Mutating an antibody Fv against an Aminivibrio nucleotidyl transferase domain protein

One aspartate stands out at this site: it sits on a helix beside a hydrophobic patch, salt-bridged to two arginines of the starting antibody. The target is a polymerase nucleotidyl transferase domain-containing protein from Aminivibrio. All structures and binding outcomes here are computed predictions, with no experiment behind them.

Target: MTAQRPVEDKKTIFATLETVRNDLSTLGVVSIGLFGSFARGEQNDESDVDLLVEFEEEKRTFDNFMDLAFLLESLFGRKVEIITPEAMSPYILPTVLKEVELFHVAA

Starting Fv: VH: EVQLVESGGGLVQPGGSLRLSCAASGFTIDVHLLHWVRQSPGKGLEWVARILMVGNITRYADSVKGRFTISADTSKNTAYLQMNSLRAEDTAIYYCSRLPSSKTRDSSYWGQGTLVTVSS VL: DIQMTQSPILLSASVGDRVTITCRASQDISDYLAWYQQRTNGSPRLLIYSASSLASGVPSRFSGSRSGTDFTLTISSLQPEDIADYYCQQDLGLPLTFGAGTKVEIK

Backbone model:
């Protein structure tokens, strides 16, 4: 099956993540948190996908971060913005945590 | 039934080239990581390359970087390993494999292997 | 690179014996370790993933454990069909690396 369109909503985002659990695990992903317009249902055709990603500490590397970004952009057909909890501004984090919806790789 | 079938091995002189194929059946490989691993008497099991099929995201062992290219054709459910500038130390049985992850994988698959012999 | 030091190289035991094979990682690899069996003229077969999880279809006499950077494969009661080579493999990072192998034979 060929993906022809950018993901339209968070339901599709979570369904897509389900198909790649093993690959996410290999890249060291523990969880992916969806936030921003897709989490609020306010996305449009130009919206990026905003993701809060937790890696296993030993696998939090530049290579894994970049491979994840390319994987998810290919799967979602959209630009992804990935940030880790360690890198997130303390001014923004409380707002993100109120709306974030989590995908746990080892569910 | 899940299968990985390697082909394209053979005898080649140093400096030569070969292209290995890994045909998958029983699952689609379009989003999954696929590895090439080789086995020789001198070095045992040695990881060679990895491709994440969506987007052709590739990684290589230092010993083959610049000489080998992993690729895939998802319409054929097949991965490839182009091997250039072959050396005697590249002599091995080459396997393609879907390796386990540490947290979620309930299966691992290896093909039967294809022999590459690099000799004068 | 992460070195996996496997011992013993050769193990001779009788049918019914408890057999223990060890691998030591050169650094902390968490539970990112797999064990494989390879029979003569065969391909590697997954026995254990995630250090201690039994792979599908593998007899319950096989088990894996971890203590720090030391990993153990145990066969609780050796059977004739267990004659094979055994390998550990770390899955923390690239390059993926394997132990040198343990040949198990019946004496």
């Amino acid at each position: 099956m060929t993906a022809q369109r950018p993901v339209e909503d968070k339901k599709t985002i979570f369904a897509t993540l389900e198909t790649v659990r093993n690959d996410l695990s290999t890249l060291g992903v523990v969880s992916i948190g969806l936030f921003g317009s897709f989490a609020r249902g306010e996305q449009n055709d130009e919206s990026d996908v905003d993701l809060l990603v937790e890696f296993e500490e030993e696998k939090r590397t530049f290579d894994n971060f970049m491979d994840l970004a390319f994987l998810l952009e290919s799967l979602f057909g959209r630009k992804v913005e990935i940030i880790t909890p360690e890198a997130m501004s303390p001014y923004i984090l409380p707002t993100v945590l109120k709306e974030v919806e989590l995908f746990h790789v080892a569910a | 039934e899940v299968q990985l079938v390697e082909s394209g091995g053979g005898l080649v002189q140093p400096g030569g080239s070969l292209r290995l194929s890994c045909a998958a059946s029983g699952f689609t490989i379009d989003v999954h990581l696929l590895h090439w691993v080789r086995q020789s008497p001198g070095k045992g099991l040695e990881w060679v390359a990895r491709i994440l099929m969506v987007g052709n995201i590739t990684r290589y062992a230092d010993s083959v970087k610049g000489r080998f290219t992993i690729s895939a054709d998802t319409s054929k459910n097949t991965a490839y390993l182009q091997m250039n500038s072959l050396r005697a130390e590249d002599t091995a049985i080459y396997y393609c494999s879907r390796l386990p992850s540490s947290k979620t994988r309930d299966s691992s698959y290896w093909g039967q292997g294809t022999l590459v012999t690099v000799s004068s | 690179d992460i070195q996996m030091t496997q011992s013993p190289i050769l193990l001779s035991a009788s049918v019914g014996d408890r057999v223990t094979i060890t691998c030591r990682a050169s650094q902390d690899i968490s539970d990112y370790l797999a064990w494989y069996q390879q029979r003569t003229n065969g391909s590697p077969r997954l026995l254990i993933y995630s250090a201690s999880s039994l792979a599908s279809g593998v007899p319950s006499r096989f088990s894996g454990s971890r203590s720090g950077t030391d990993f153990t494969l145990t066969i609780s009661s050796l059977q004739p069909e267990d004659i094979a080579d055994y390998y550990c493999q770390q899955d923390l990072g690239l390059p993926l690396t394997f132990g040198a192998g343990t040949k198990v034979e019946i004496k």

Numbering runs sequentially along each chain, without an antibody scheme. Binder residues are marked VH or VL, and unmarked ones are the target's. At the start, VH Arg50 and VH Arg59 hold that aspartate, Asp67, other VH residues meet the helix carrying Asn22, Asp23 and Thr26, and VL lies against Glu58 and Lys59. The parent sequence always means the best design so far.

Mutant 1. VH valine 31 goes to glycine and VL serine 30 to tyrosine, in CDR-H1 and CDR-L1. Neither old residue touches the target steadily. The pair seems favorable to predicted binding and is carried forward. VL Tyr30 and VL Tyr32 now rest against Glu58, VH Gly31 skims Thr19, Val20 and Asp23, and VH Val54 reaches Val20. The added ring may supply surface while glycine lets its loop settle, but their effects cannot be separated.

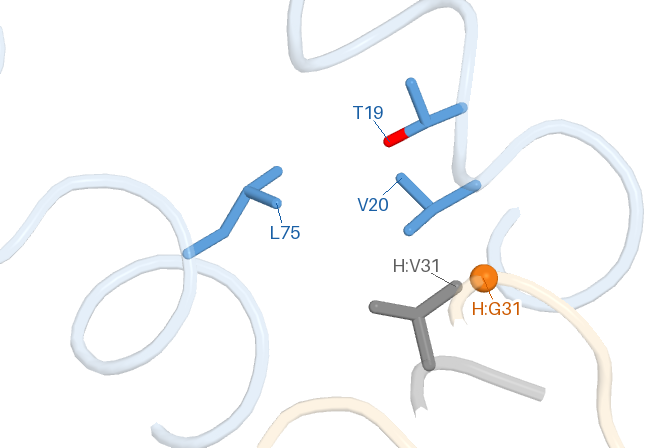
VH valine 31 to glycine near Thr19, Val20 and Leu75, with the old side chain gray, the new residue orange and target residues blue. Here and below, any dashes link polar atoms that lie close in one sampled model; the text goes by what most predictions agree on, which may be fewer bonds.

Mutant 2. In VH, isoleucine 29 goes to serine and leucine 33 to phenylalanine in CDR-H1, with threonine 104 to valine and arginine 105 to glycine in CDR-H3. VH Leu33 touches Thr26, VH Thr104 touches Asn22 and Ser25, and the others have no lasting contact. Carrying these mutations, the binder forms a far stronger predicted interaction and becomes the parent sequence. VH Phe33 spans Asp23, Thr26 and Leu27, VH Ser29 makes a backbone hydrogen bond to Asn22, and VH His32 now bonds to Asp23. VH Val104 stays on Asn22 and VH Gly105 remains free. A better fit along this helix probably outweighs some lost CDR-H2 packing, though no single mutation can take the credit.

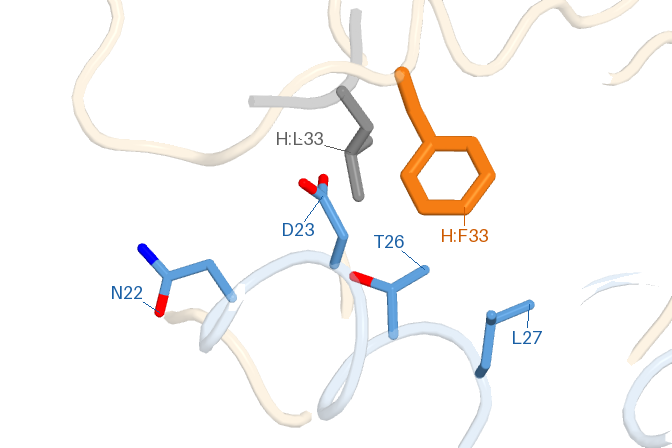
VH leucine 33 to phenylalanine, with Asn22, Asp23, Thr26 and Leu27.

Mutant 3. VH leucine 52, which lies against Asp23 and Leu71 from CDR-H2, goes to isoleucine. This variant is predicted to bind the target better and becomes the parent sequence. The isoleucine only grazes the same residues, so the contacts do not explain the gain.

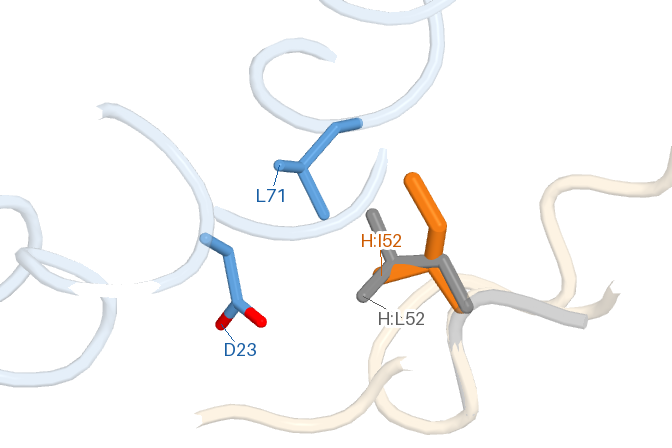
VH leucine 52 to isoleucine, with Asp23 and Leu71.

Mutant 4. VH serine 101 goes to tyrosine in CDR-H3, where the serine nestles against Thr26 and hydrogen-bonds to it. The variant is expected to bind far less avidly than the parent sequence. Tyrosine only brushes Asn22 and Thr26, while VH Ser29 and VH Val104 lose their hold on Asn22. The ring is probably too bulky for a spot that suits a short hydroxyl side chain.

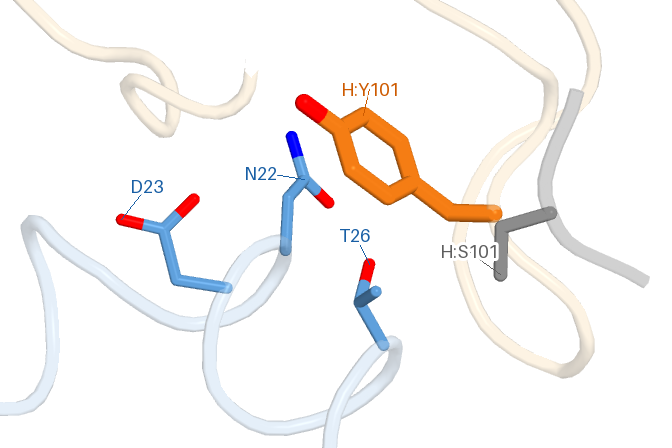
VH serine 101 to tyrosine, with Asn22, Asp23 and Thr26.

Mutant 5. VH isoleucine 57, the CDR-H2 residue covering Asp67, Phe70 and Leu71, goes to leucine. If this mutation is engineered in, the target is predicted to find the binder a looser partner. Leucine covers the same residues, so the contacts offer no clear cause, although isoleucine's branching may fit the patch better.

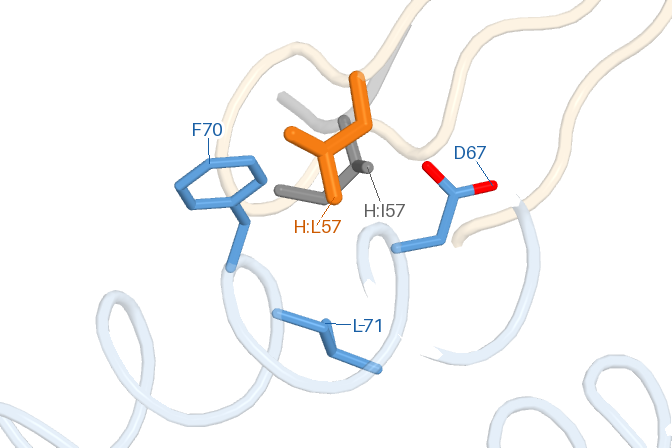
VH isoleucine 57 to leucine, with Asp67, Phe70 and Leu71.

Mutant 6. VH isoleucine 52 goes to valine and VL tyrosine 30 to glutamine. The isoleucine grazes Asp23 and Leu71, and the tyrosine rests on Glu58. In modelled binding, this variant falls far short of the parent sequence. Valine keeps only a faint touch on Leu71. Glutamine still meets Glu58, but VL Tyr32 leaves that residue and bonds to Glu56. Either mutation could be responsible.

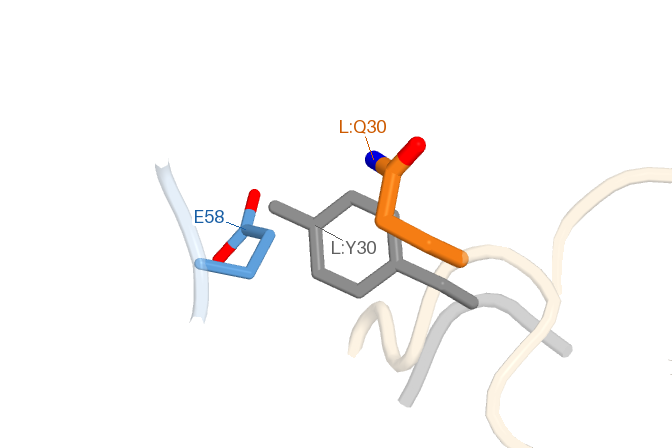
VL tyrosine 30 to glutamine, with Glu58.

Mutant 7. VH phenylalanine 33, lying across Asp23, Thr26 and Leu27, goes to asparagine. Placed in the parent sequence, this seems highly unfavorable to predicted binding. Asparagine hydrogen-bonds to Thr26, but the ring's packing disappears, as do backbone bonds from VH Ser29 to Asn22 and VL Leu92 to Lys59. A small polar group apparently cannot replace a broad nonpolar face.

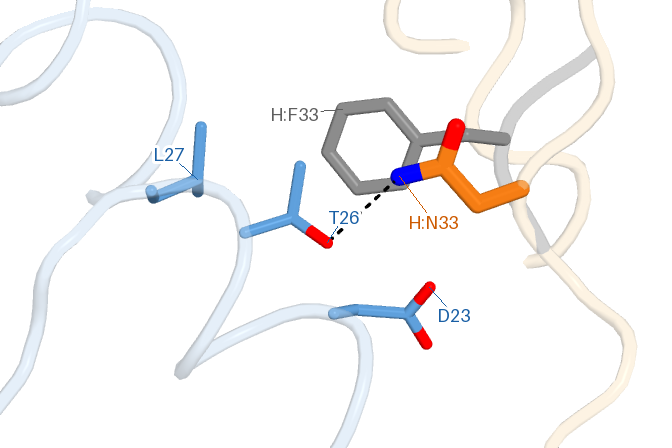
VH phenylalanine 33 to asparagine, with Asp23, Thr26 and Leu27.

Mutant 8. VH serine 29 goes to aspartate, VH aspartate 30 to glycine, VH histidine 32 to asparagine and VL aspartate 91 to proline. In that order, the old residues bond to Asn22, brush Asn22, bond to Asp23 and make a backbone bond to Lys59. Carrying all four mutations, the binder forms a far weaker predicted interaction. No reliable bound arrangement emerges, so disrupted hydrogen bonding in CDR-H1 and CDR-L3 is only a plausible guess.

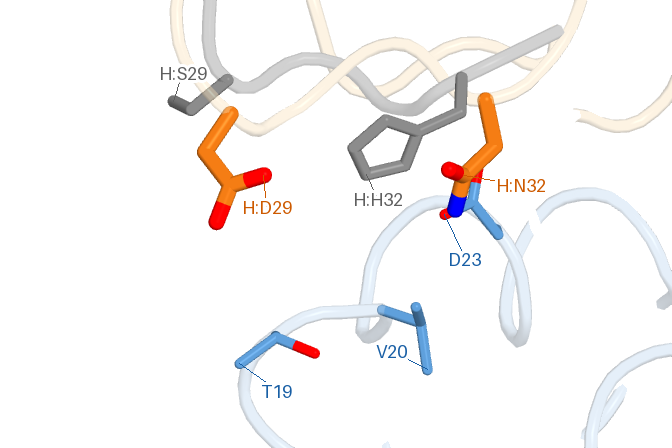
VH histidine 32 to asparagine and VH serine 29 to aspartate, laid onto the parent's pose, with Thr19, Val20 and Asp23.

Mutant 9. VH phenylalanine 33 goes to lysine, replacing the ring over Asp23, Thr26 and Leu27. The variant is predicted to bind far worse. Lysine bonds to Asn22 and Thr26 and leans on the latter, but forms no salt bridge with Asp23. The same backbone bonds vanish as in mutant 7, again suggesting that coverage matters more here than added polar contacts.

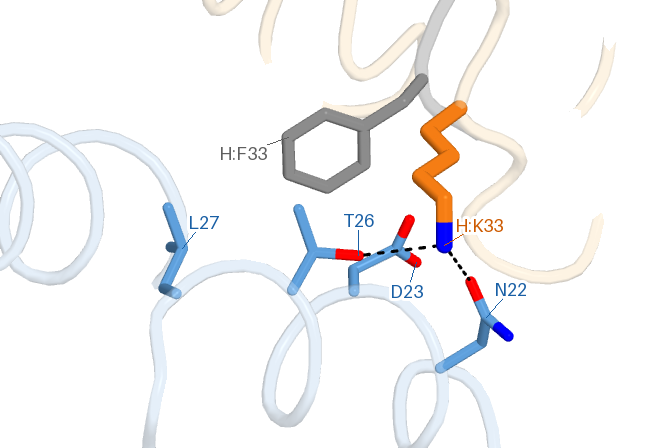
VH phenylalanine 33 to lysine, with Asn22, Asp23, Thr26 and Leu27.

Mutant 10. VH valine 54 goes to isoleucine in CDR-H2, where valine skims Val20, Leu71, Ser74 and Leu75. The variant is expected to bind about as well as the parent sequence, which is retained. Isoleucine sits more firmly on Leu71 and Leu75, so extra packing here seems to add little.

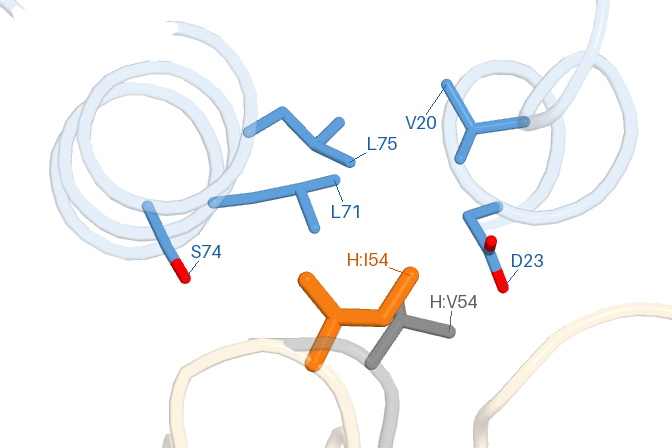
VH valine 54 to isoleucine, with Val20, Asp23, Leu71, Ser74 and Leu75.

Mutant 11. VH aspartate 30, which brushes Asn22, goes to valine, and VH phenylalanine 33, on Asp23, Thr26 and Leu27, goes to tyrosine. With both built in, the target is predicted to find the binder a looser partner. Valine skims Thr19, Val20 and Asp23. Tyrosine meets Asn22, Asp23 and Thr26 and adds a backbone bond to Asp23, but misses Leu27, while VH Ser29 and VH His32 lose contacts. Its hydroxyl may displace the ring, though the valine could also contribute.

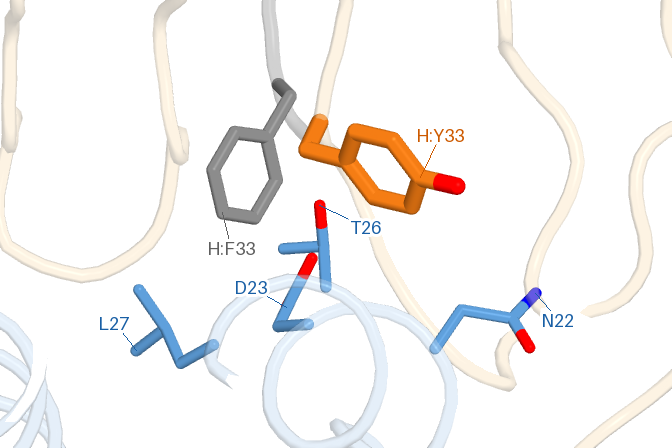
VH phenylalanine 33 to tyrosine, with Asn22, Asp23, Thr26 and Leu27.

Mutant 12. VH glycine 31, lightly touching Asn22 and Asp23, goes to asparagine. The variant's computed binding parallels that of the parent sequence, so glycine stays. Asparagine gains a hydrogen bond to Thr26 while VH Ser29 loses its bond to Asn22, possibly an even trade.

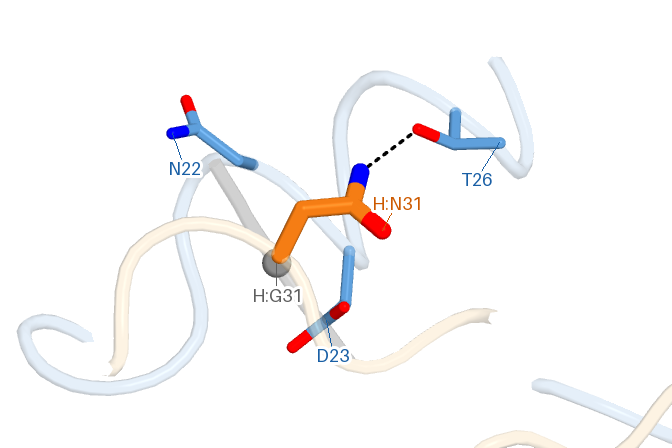
VH glycine 31 to asparagine, with Asn22, Asp23 and Thr26.

Mutant 13. VH serine 29 goes to glutamine and VH valine 104 to histidine, both at positions contacting Asn22. The pair seems inconsequential for predicted binding and is not kept. Glutamine preserves the backbone bond, which need not depend on a particular side chain. Histidine lies against Asn22 and Ser25 and bonds to Thr26 and the Asn22 backbone, gains perhaps offset by VH Ser101 losing its packing against Thr26.

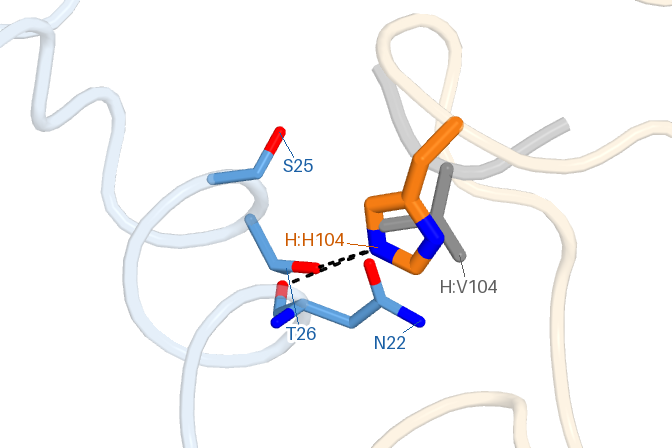
VH valine 104 to histidine, with Asn22, Ser25 and Thr26.

Mutant 14. VH isoleucine 52, grazing Asp23 and Leu71, goes to valine on its own. Carrying it, the binder forms a far weaker predicted interaction than the parent sequence. Valine makes no lasting contact, the binder shifts, and VH Ser29 and VH His32 lose their backbone bonds to the target. Isoleucine may act as a spacer whose length and shape both matter, since valine is shorter and leucine branches differently. This mutation alone could account for mutant 6.

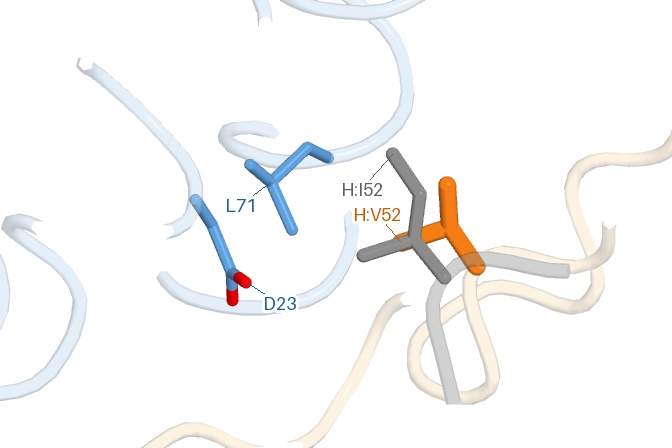
VH isoleucine 52 to valine, with Asp23 and Leu71.

Mutant 15. VH valine 104, resting on Asn22, goes to serine. The variant is predicted to bind about as well, and valine stays. Serine only skims Asn22 and Ser25, which together with mutant 13 suggests a tolerant position.

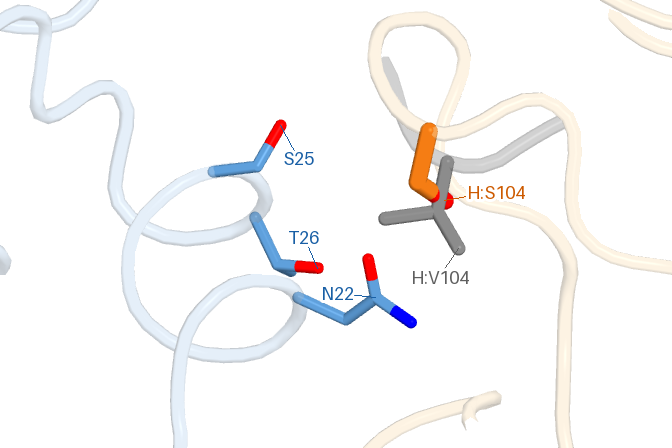
VH valine 104 to serine, with Asn22, Ser25 and Thr26.

Mutant 16. VH aspartate 30 goes to tyrosine and VH glycine 55 to lysine. The aspartate brushes Asn22, and the glycine, in CDR-H2, lightly touches Leu71 and Ser74. The variant is expected to bind far less avidly than the parent sequence. It cannot be placed on the target with confidence, so the cause is uncertain, but either larger side chain might crowd the interface.

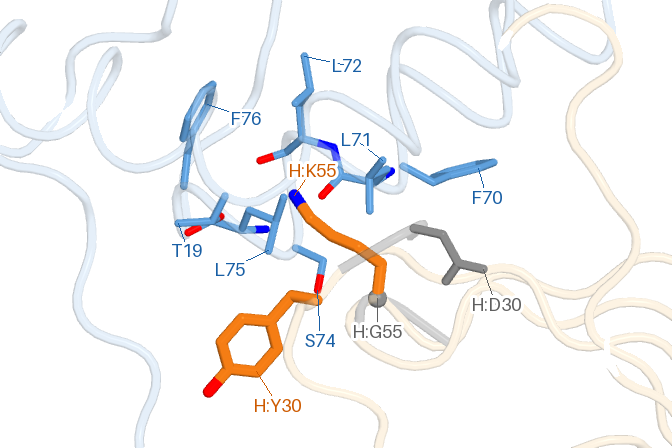
VH aspartate 30 to tyrosine and VH glycine 55 to lysine, laid onto the parent's pose near Thr19, Phe70, Leu71, Ser74 and Leu75.

The best design overall is mutant 3, which includes the mutations of mutants 1 and 2. Its interface is confidently modelled, and it is predicted to bind far better than the starting Fv.

Final Fv: VH: EVQLVESGGGLVQPGGSLRLSCAASGFTSDGHFLHWVRQSPGKGLEWVARIIMVGNITRYADSVKGRFTISADTSKNTAYLQMNSLRAEDTAIYYCSRLPSSKVGDSSYWGQGTLVTVSS VL: DIQMTQSPILLSASVGDRVTITCRASQDIYDYLAWYQQRTNGSPRLLIYSASSLASGVPSRFSGSRSGTDFTLTISSLQPEDIADYYCQQDLGLPLTFGAGTKVEIK

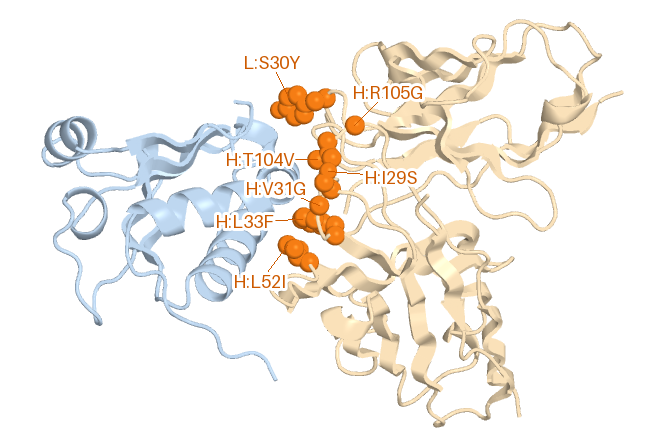
The final complex, with the target pale blue, the binder pale orange and side chains that differ from the start as orange spheres.

The predictions favor a binder that fits closely along the helix from Asn22 to Leu27, with phenylalanine at VH 33, a small hydrogen-bonding serine at VH 101, and bonds from VH 29 and VH His32. Toward Leu71 they favor isoleucine at both VH 52 and VH 57, where even close relatives do worse. Acidic target residues pair with basic ones: Asp67 with VH Arg50 and VH Arg59, Asp63 with VH Arg59, and Glu56 with VH Lys103, although no mutant tests these bridges. VL Tyr30, VL Tyr32, VL Asp91 and VL Leu92 complete the interface around Glu58 and Lys59.

VH 31, 54 and 104 tolerate the alternatives tried in the final design. The predictions argue against flexible or small polar replacements at VH 33, a bulky ring at VH 101 and a shorter side chain at VH 52, and, less certainly, against enlarging VH 30 and VH 55 together or changing several hydrogen-bonding loop residues at once.